Interviewer: The target is arginine N-succinyltransferase, with this sequence: MVIRPAQHTDLQDILALAASAGTGLTTLPNDPVRIEDKIKNSVDAFSRDIVEPGPEYYFFVLEDDVTGKVVGTCALVAAVGMDEAFYTYKLSTVVNTSHDLGIYNKHKILVLCNDYTGTTEIATLYLSPDYRGGINGRLLAKSRFLFMADFPQRFADKVIAEMRGFSDEQGRSPFWESLGRRFFSMDFAKADAISGLGSNQFIAELMPQHPIYVDMLSDDARQAIGQVHPDTRPALAMLKREGFRYQNYVDIFDAGPTIEVPKDQIKTYRASRLLPIRLGKPEGDTESIMISNRRLQEFRTTVFETRIDTDELIVSTDVLDRLQVKEGDTVRAASLRNKR

The starting minibinder is: SLEERRKELFREFLDRAEELVNELPPDEFLKEFEELFASFMKNSEAGAKYKYFAFMVFVFVRYLKRRWSTGPISRKEFADGVRDILKVFRKTLQ

In silico complex, binder last:
């Protein structure tokens, strides 16, 4: 198995993956024009000398190196919200008090914001069902952290993941079902006095005054806030072990959590080592080690059972071939398992 | 009444947005919708409540724009999403 940048010659394999994917569960459109645009934008991003994150899109494939078949995809968006606003709800607390009346009221609210503007986003990955159940999902997901470690100037200091929110067996979001009714309860009496102002100023002054009160949502909508779809629980667990944390930001449609981590605090990123690579037979207690060649346009990552606690990374000929490196070359390596 | 006029203007906004999404592919819809939204926000008769509702429609449509542009949804899913947004905000007219 090899992870590498998507190429124009991958179009048909990626389309086949997109056709096999369920609706709403993947970043892969079943549309040749849009997939071709993703590949084009990715090839362009890999070809340029980038010194700070922008609207770049990095598109990767998981290739079965025995068959040459593309069996999975993943992506990185260098900075979100650069071309158009990136909206989330922030879950906050508001306290209303009246000392004279002995009133203390504490409420949870959702406040529309753009707080993740300019952050790096890990896009949702897709893996062919035939290749699930092993290490391929973790390899595909975590290889992006090795890429970030080799090219840190291309990515923001904060990295986010948008987790799919809870929906029922019919695919309904209880959060979305309840949300619309809350607009009826907003008080606009004072806002009418300023409605004649320019639209930008009107919106800027009005938005902070009209949060959504969580208490006014249905019980199942409230329980959905910050909750992932059941199918997303394994991905959430893996990302939490990498150091990603929920910080009270949720999707505006399904209330799925957005989780975040500082780039340099991603566990795989920090634990990765630069080692010279050498042919041999690893001895002792081996484990699954991700290995990248540290190249940009020819970036390749694979996995091999070896040791990372050594002065040199001992591998087979097949690993050198997969990575397109020679003995003595410096590679980046990290354990596929988060230790502890 | 003033409130009835405000409701009628917002109904026209929602009706026009629905016509656009039914007639146009997503990229053309988004261009026309932004013009429709800007026009509604400049209308001094619309009132603060419905300008805020129109702004929230705009926010949710921009969410769908991002998902359309980055590829996780189909043309049909985009159009269905817009119709779902409009359906929610039509309830403010009842």
């Amino acid at each position: 198995m090899v992870i590498r940048p998507a190429q124009h010659t991958d179009l048909q394999d990626i389309l086949a993956l997109a056709a096999s994917a369920g609706t709403g569960l993947t970043t892969l459109p079943n549309d040749p024009v849009r997939i071709e645009d993703k590949i084009k934008n990715s090839v362009d991003a890999f070809s340029r000398d980038i010194v700070e994150p922008g609207p770049e899109y990095y598109f990767f494939v998981l290739e079965d190196d025995v068959t040459g078949k593309v069996v999975g995809t993943c992506a990185l968006v260098a900075a979100v919200g650069m071309d158009e606003a990136f909206y989330t709800y922030k879950l906050s607390t508001v306290v209303n008090t009246s000392h004279d009346l002995g009133i203390y009221n504490k409420h949870k609210i959702l406040v529309l914001c753009n707080d993740y503007t300019g952050t790096t986003e890990i896009a949702t990955l897709y893996l062919s069902p035939d290749y699930r159940g092993g290490i391929n999902g973790r390899l595909l997901a975590k290889s992006r952290f090795l890429f970030m470690a080799d090219f840190p100037q291309r990515f923001a200091d904060k990295v986010i993941a948008e987790m799919r929110g809870f929906s029922d067996e019919q695919g309904r979001s209880p959060f979305w079902e309840s949300l619309g009714r809350r607009f009826f309860s907003m008080d606009f009496a004072k806002a009418d006095a300023i409605s004649g102002l320019g639209s930008n100023q009107f919106i800027a002054e009005l938005m902070p005054q009209h949060p959504i009160y969580v208490d006014m949502l249905s019980d199942d909508a409230r329980q959905a806030i910050g909750q992932v779809h059941p199918d997303t629980r394994p991905a959430l667990a893996m990302l939490k072990r990498e150091g990603f944390r929920y910080q009270n930001y949720v999707d505006i449609f399904d209330a799925g959590p957005t989780i975040e981590v500082p780039k340099d605090q991603i566990k795989t990123y920090r634990a990765s080592r630069l080692l010279p690579i050498r042919l041999g037979k690893p001895e002792g207690d081996t484990e699954s080690i991700m290995i990248s060649n540290r190249r940009l346009q020819e970036f390749r990552t694979t996995v091999f059972e070896t040791r990372i606690d050594t002065d040199e990374l001992i591998v087979s000929t097949d690993v050198l071939d997969r990575l397109q490196v020679k003995e003595g070359d410096t590679v980046r390596a990290a354990s596929l398992r988060n230790k502890r | 009444s003033l409130e009835e006029r405000r409701k009628e203007l917002f109904r026209e906004f929602l009706d026009r947005a629905e016509e656009l999404v039914n007639e146009l592919p997503p990229d053309e819809f988004l261009k026309e919708f932004e013009e429709l939204f800007a026009s509604f926000m400049k209308n001094s008769e619309a009132g603060a409540k419905y300008k805020y509702f129109a702004f929230m429609v705009f926010v949710f449509v921009r969410y769908l724009k991002r998902r359309w542009s980055t590829g996780p949804i189909s043309r049909k899913e985009f159009a269905d999403g817009v119709r779902d947004i409009l359906k929610v905000f039509r309830k403010t007219l009842q």

Designer: Every structure and outcome here is a computed prediction, and none comes from a measurement.

Interviewer: Does Met56Lys/Ser74Ala in the binder hurt or help binding?

Designer: It is predicted to hurt badly, so the starting design remains the parent, the one each variant is compared with. Binder Met56, on helix 3, rests against target Leu112 and Phe183, while Ser74, in a binder loop, only grazes target Arg34. The variant has no reliable bound structure. Putting a charged lysine among hydrophobic side chains is the likelier problem, although the two mutations are not tested separately.

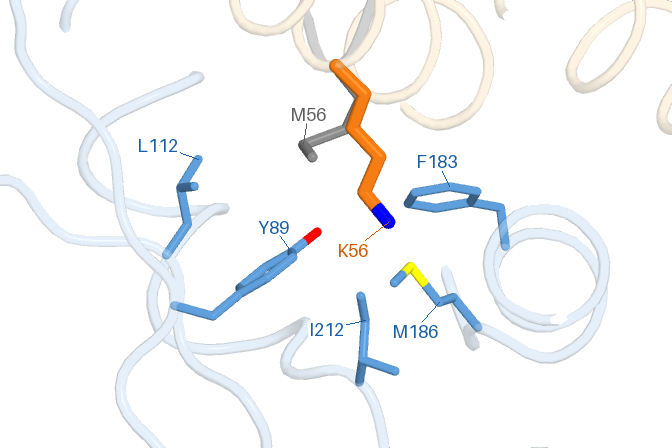
Met56Lys is laid onto the parent's pose, with the old side chain gray, the new one orange, and target residues including Leu112 and Phe183 blue. In every panel, a dashed line is a polar contact in that particular model; only those that persist from model to model count as bonds in the text.

Interviewer: Is Gly71Asp favourable or unfavourable for binding?

Designer: Strongly unfavourable in the prediction, and it is dropped. Binder Gly71 sits in a loop, lightly brushing target Thr27, Leu28, Pro29, Arg34 and Lys38. With aspartate there, the binder cannot be placed with confidence. Two nearby positive charges might seem to invite an acid, but there may be no room for a side chain, or the loop may need a backbone shape that only glycine adopts easily.

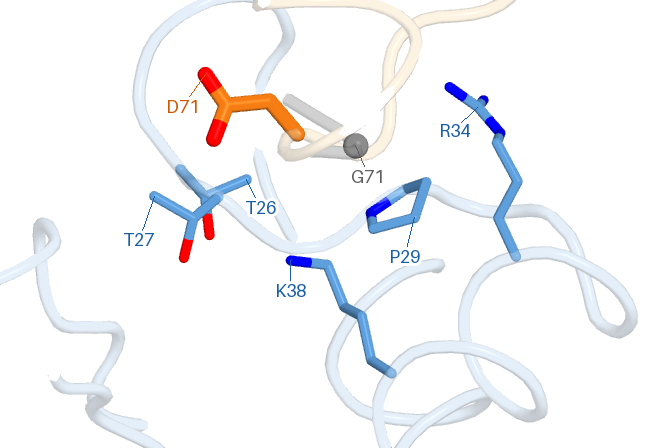
Gly71Asp is laid onto the parent's pose beside target Thr27, Pro29, Arg34 and Lys38.

Interviewer: Does the Tyr52Phe/Ile73Leu variant gain or lose affinity?

Designer: Neither; predicted affinity is conserved, and the parent stays. Without its hydroxyl, binder residue 52 on helix 3 loses a hydrogen bond to the backbone of target His210. It also loses contact with target Phe183, but the ring still lies against target Met186, Phe188, Leu206 and His210. In the binder loop, Leu73 keeps the backbone hydrogen bond to target Arg34. This suggests that the ring at 52 matters more than its hydroxyl.

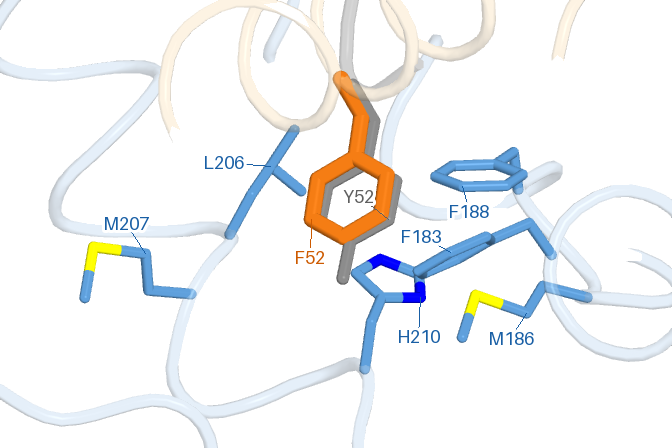
Tyr52Phe is shown with target Phe183, Met186, Phe188, Leu206 and His210.

Interviewer: If Val59Gly/Phe60Leu goes into the binder, is the complex more or less stable?

Designer: Far less stable, as modelled, so neither is kept. On binder helix 3, Val59 touches target Tyr87 and Leu112, and Phe60 nestles among target Trp176, Leu179, Phe183, Ile252 and Phe253. No dependable pose emerges for the variant. Both mutations remove hydrophobic surface, and glycine also tends to weaken a helix, so either or both could be responsible.

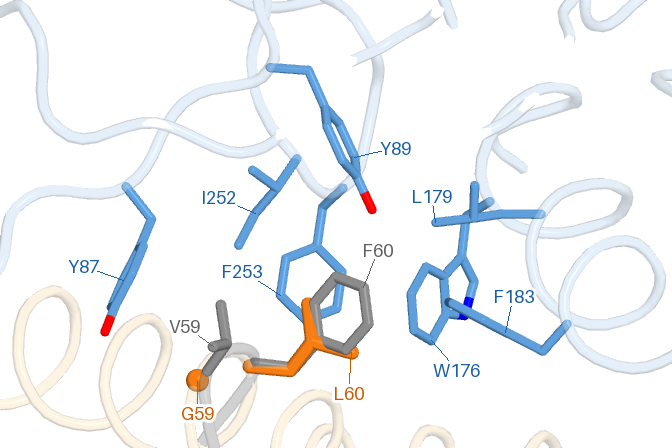
Val59Gly/Phe60Leu is laid onto the parent's pose among target Tyr87, Trp176, Phe183, Ile252 and Phe253.

Interviewer: Does Lys91Trp hurt or help?

Designer: Neither, according to the prediction, and the parent is unchanged. Binder Lys91, on helix 4, leans on target Phe184, whereas tryptophan meets target Gly180 and Arg181. Binder Phe53, Met56 and Phe60 pick up contact with target Phe184, while binder Met41 and Ala48 lose some packing elsewhere. The larger ring appears to redistribute contacts without a net benefit.

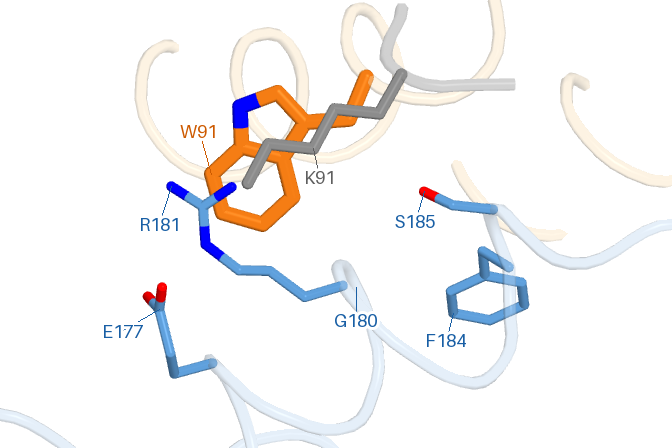
Lys91Trp is shown near target Gly180, Arg181 and Phe184.

Interviewer: Is Arg62Tyr favourable or unfavourable?

Designer: It is computed to be very unfavourable, and it is set aside. Binder Arg62, on helix 3, lies against target Glu84 and forms a salt bridge with it. The variant gives no trustworthy complex, so the cause is uncertain. The charge is gone, but that need not be the explanation: a broad, rigid ring may simply fit poorly against this target loop.

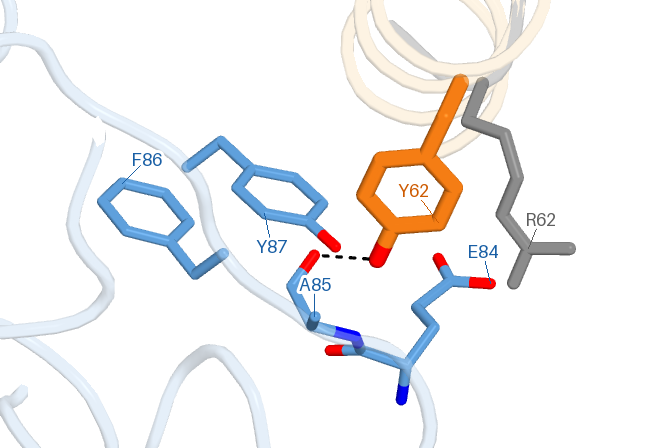
Arg62Tyr is shown with target Glu84, Ala85, Phe86 and Tyr87.

Interviewer: Does Tyr63Leu/Trp68Gly gain or lose affinity against the parent?

Designer: It loses a great deal of predicted affinity and is not carried forward. Both positions are on binder helix 3. Tyr63 hydrogen-bonds to target Asp251 and sits against target Ile252 and Phe253. Binder Trp68 contacts target Arg34 and also hydrogen-bonds to it through the backbone. The variant's placement is unresolved. Leucine has no polar tip, and glycine removes a large ring while loosening the backbone, but their shares of the loss cannot be separated.

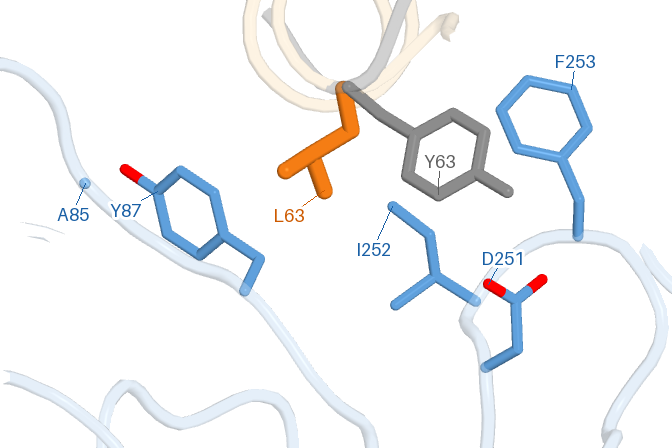
Tyr63Leu is laid onto the parent's pose near target Asp251, Ile252 and Phe253.

Interviewer: With Ile73Met, is the complex more or less stable?

Designer: More stable in the prediction, and this variant becomes the parent. Binder loop residue 73 makes the same backbone hydrogen bond to target Arg34 before and after. Methionine is unbranched and more flexible than isoleucine, but the contacts do not explain the improvement.

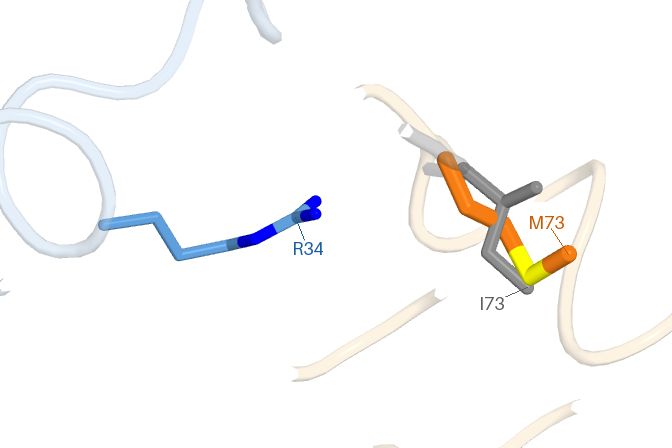
Ile73Met is shown beside target Arg34.

Interviewer: Does Thr70Ser hurt or help binding?

Designer: Neither; modelled binding is about the same, so threonine stays. At the end of binder helix 3, both residues hydrogen-bond to target Lys38 through their backbone. That interaction does not use threonine's extra methyl group, which may be why removing it matters so little.

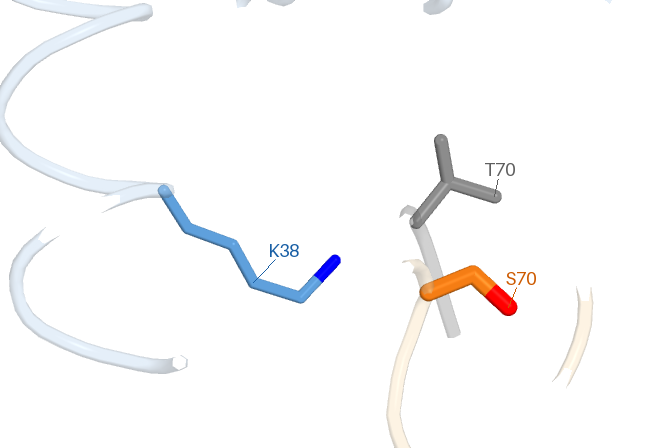
Thr70Ser is shown beside target Lys38.

Interviewer: Is Tyr63Lys/Arg66His favourable or unfavourable?

Designer: Strongly favourable for predicted binding, and both mutations join Met73 in the parent. Binder Lys63 gives up tyrosine's hydrogen bond to target Asp251, but forms a salt bridge with target Glu162 and a hydrogen bond to the backbone of target Tyr87. It still lies against target Ile252 and Phe253. A helical turn away, binder His66 loses arginine's salt bridge to that same glutamate, keeps contact with target Phe86, and adds packing against target Val80 and a hydrogen bond to target Glu121.

Interviewer: Why might that arrangement suit the target?

Designer: This patch mixes hydrophobic and acidic groups. Lysine plausibly serves both, with a hydrocarbon stem and a charged tip, leaving histidine to fit alongside. Elsewhere, binder Arg62 gains contact with target Tyr87, and the backbone of binder Thr70 bonds to target Tyr57, although binder Asp27 comes close to the like-charged target Asp37. The credit belongs to the pair, since neither mutation is tried alone.

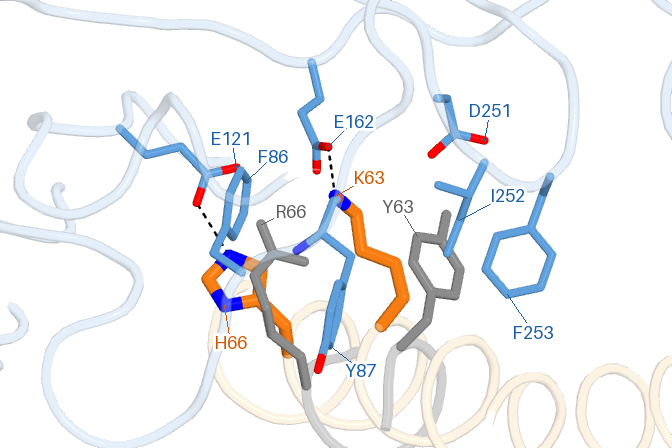
Tyr63Lys/Arg66His is shown with target Phe86, Tyr87, Glu121, Glu162, Asp251 and Phe253.

Interviewer: Does the Arg62Thr/Arg67Lys variant gain or lose affinity?

Designer: Neither; computed affinity holds steady, and the parent is retained. On binder helix 3, Thr62 keeps contact with target Tyr87 but loses target Glu84, salt bridge included. Binder Lys67 keeps arginine's bridge to target Asp251, loses the one to target Glu162, and gains packing against target Phe253. New backbone hydrogen bonds to target Arg34 and Lys38 may offset these and other losses. The salt bridge at binder position 62 looks dispensable in this setting.

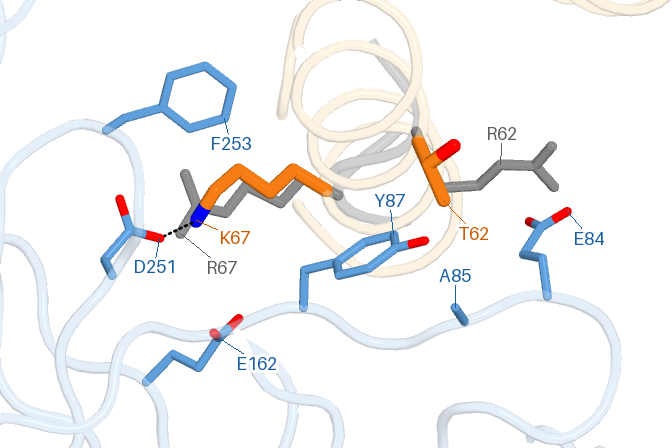
Arg62Thr/Arg67Lys is shown with target Glu84, Tyr87, Glu162, Asp251 and Phe253.

Interviewer: If Asp27Lys/His66Ser goes in, is the complex more or less stable?

Designer: It is expected to be much less stable, and both are discarded. Binder Asp27, on helix 2, forms a salt bridge with target Arg34 despite sitting near target Asp37. Lysine might seem suited to that neighbouring acid, but it finds no lasting partner. Nor does binder Ser66, which loses histidine's contacts with target Val80, Phe86 and Glu121. Either loss could account for the result.

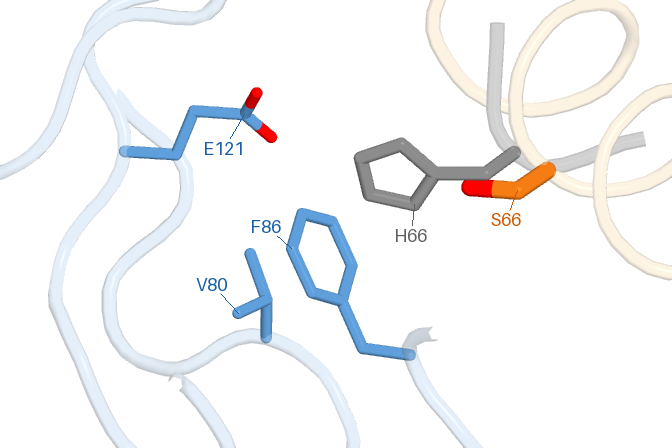
His66Ser is shown with target Val80, Phe86 and Glu121.

Interviewer: Does Phe60Tyr/Ser69Asn hurt or help?

Designer: It helps predicted binding, and the parent takes on both helix 3 mutations. Binder Tyr60 stays against target Trp176, Ile252 and Phe253, and trades target Phe183 for Phe184. It adds hydrogen bonds to target Tyr89 and the backbone of target Ile252, suggesting that this hydrophobic pocket has polar partners for a hydroxyl. Binder Asn69 hydrogen-bonds to target Arg34, which serine only skims. On binder helix 4, Arg75 gains a salt bridge to target Asp31, and Asp84 meets target Trp176, though binder Lys91 now sits near the positive target Arg181. Either mutation, or both, may drive the gain.

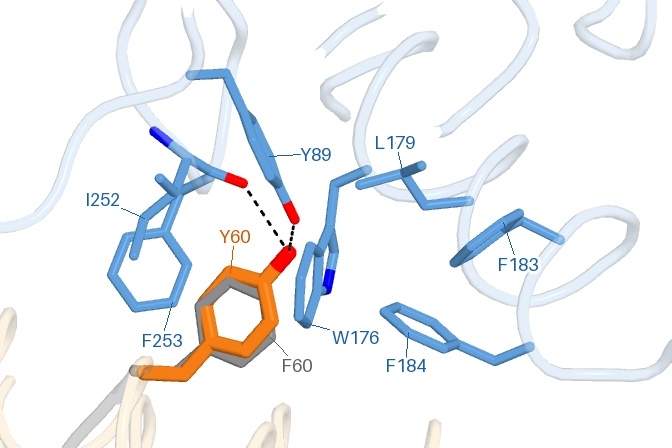
Phe60Tyr is shown among target Tyr89, Trp176, Phe183, Phe184, Ile252 and Phe253.

Interviewer: Is Arg62Thr/Pro72Gln favourable or unfavourable?

Designer: Neither; it looks neutral in the prediction and is not adopted. Binder Thr62 still touches target Glu84 and Tyr87, but the salt bridges to that glutamate from binder positions 62 and 65 both disappear. In the binder loop, Pro72 rests on target Thr26 and Thr124, whereas glutamine makes only glancing contacts. Neither those bridges nor the proline's packing appears essential.

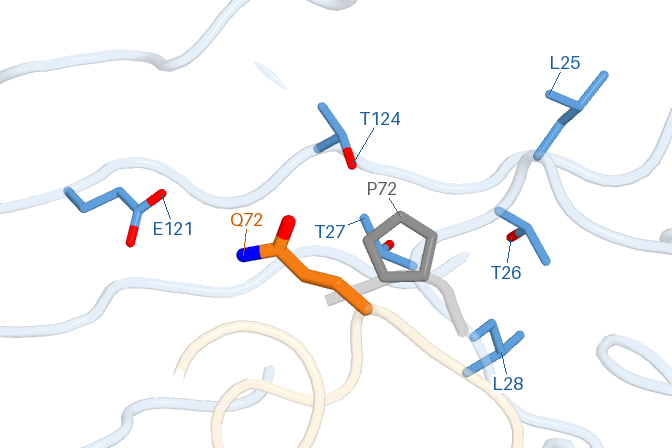
Pro72Gln is shown near target Thr26, Thr27, Glu121 and Thr124.

Interviewer: Does Glu34Lys gain or lose affinity?

Designer: Neither; predicted affinity is essentially unchanged, and the parent stands. Binder Glu34, on helix 2, lies near target Glu84, so reversing its charge removes a possible repulsion. The lysine makes no consistent target contact, however, and packing shifts around target Phe183 and Phe184. Water may already screen the two acids well enough to leave little to gain.

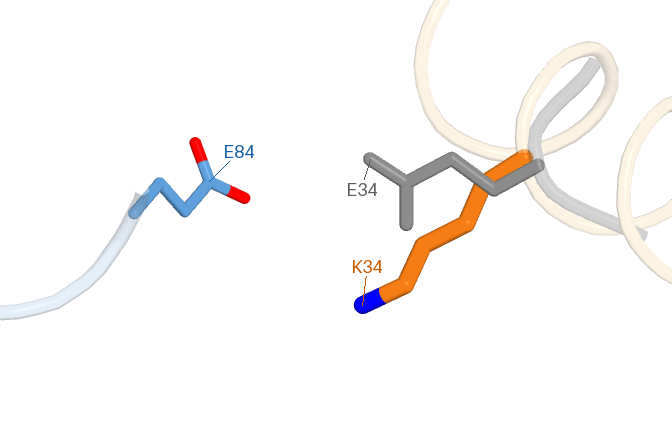
Glu34Lys is shown near target Glu84.

Interviewer: Which design ranks best overall?

Designer: The one carrying Phe60Tyr/Tyr63Lys/Arg66His/Ser69Asn/Ile73Met. Its predicted binding is far better than the starting design's, and its interface is modelled with confidence. Its sequence is: SLEERRKELFREFLDRAEELVNELPPDEFLKEFEELFASFMKNSEAGAKYKYFAFMVFVYVRKLKHRWNTGPMSRKEFADGVRDILKVFRKTLQ

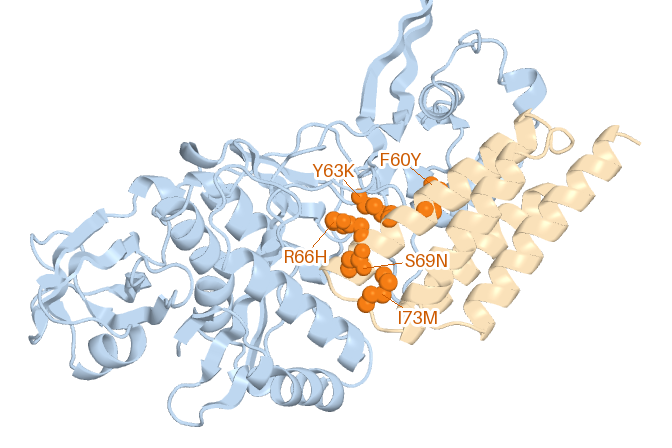
The whole final complex is shown with the target pale blue, the binder pale orange, and side chains that differ from the start as orange spheres.

Interviewer: What does this target want from a binder?

Designer: The predictions favour an interface carried mainly by binder helix 3, with hydrophobic support from Ile85, Val88 and Phe89 on helix 4. Binder positions 52, 53, 55, 56 and 59 present aromatic or other hydrophobic side chains to a surface that includes target Leu112, Phe184 and Phe188. At binder position 60 the favoured residue is a tyrosine that both packs and hydrogen-bonds, paired with asparagine at 69 to reach target Arg34. Binder lysine 63 with histidine 66 suits the region around target Glu162 and Glu121, and the binder loop does best with glycine at 71 and methionine at 73.

On the binder, the predictions tolerate phenylalanine at 52, threonine at 62 and serine at 70, but argue against aspartate at 71 and tyrosine at 62. On the less certain evidence of paired mutations, they also disfavour a charge at 56, a charge reversal at 27, leucine at 63, and smaller side chains that give up the packing at 59, 60, 66 or 68.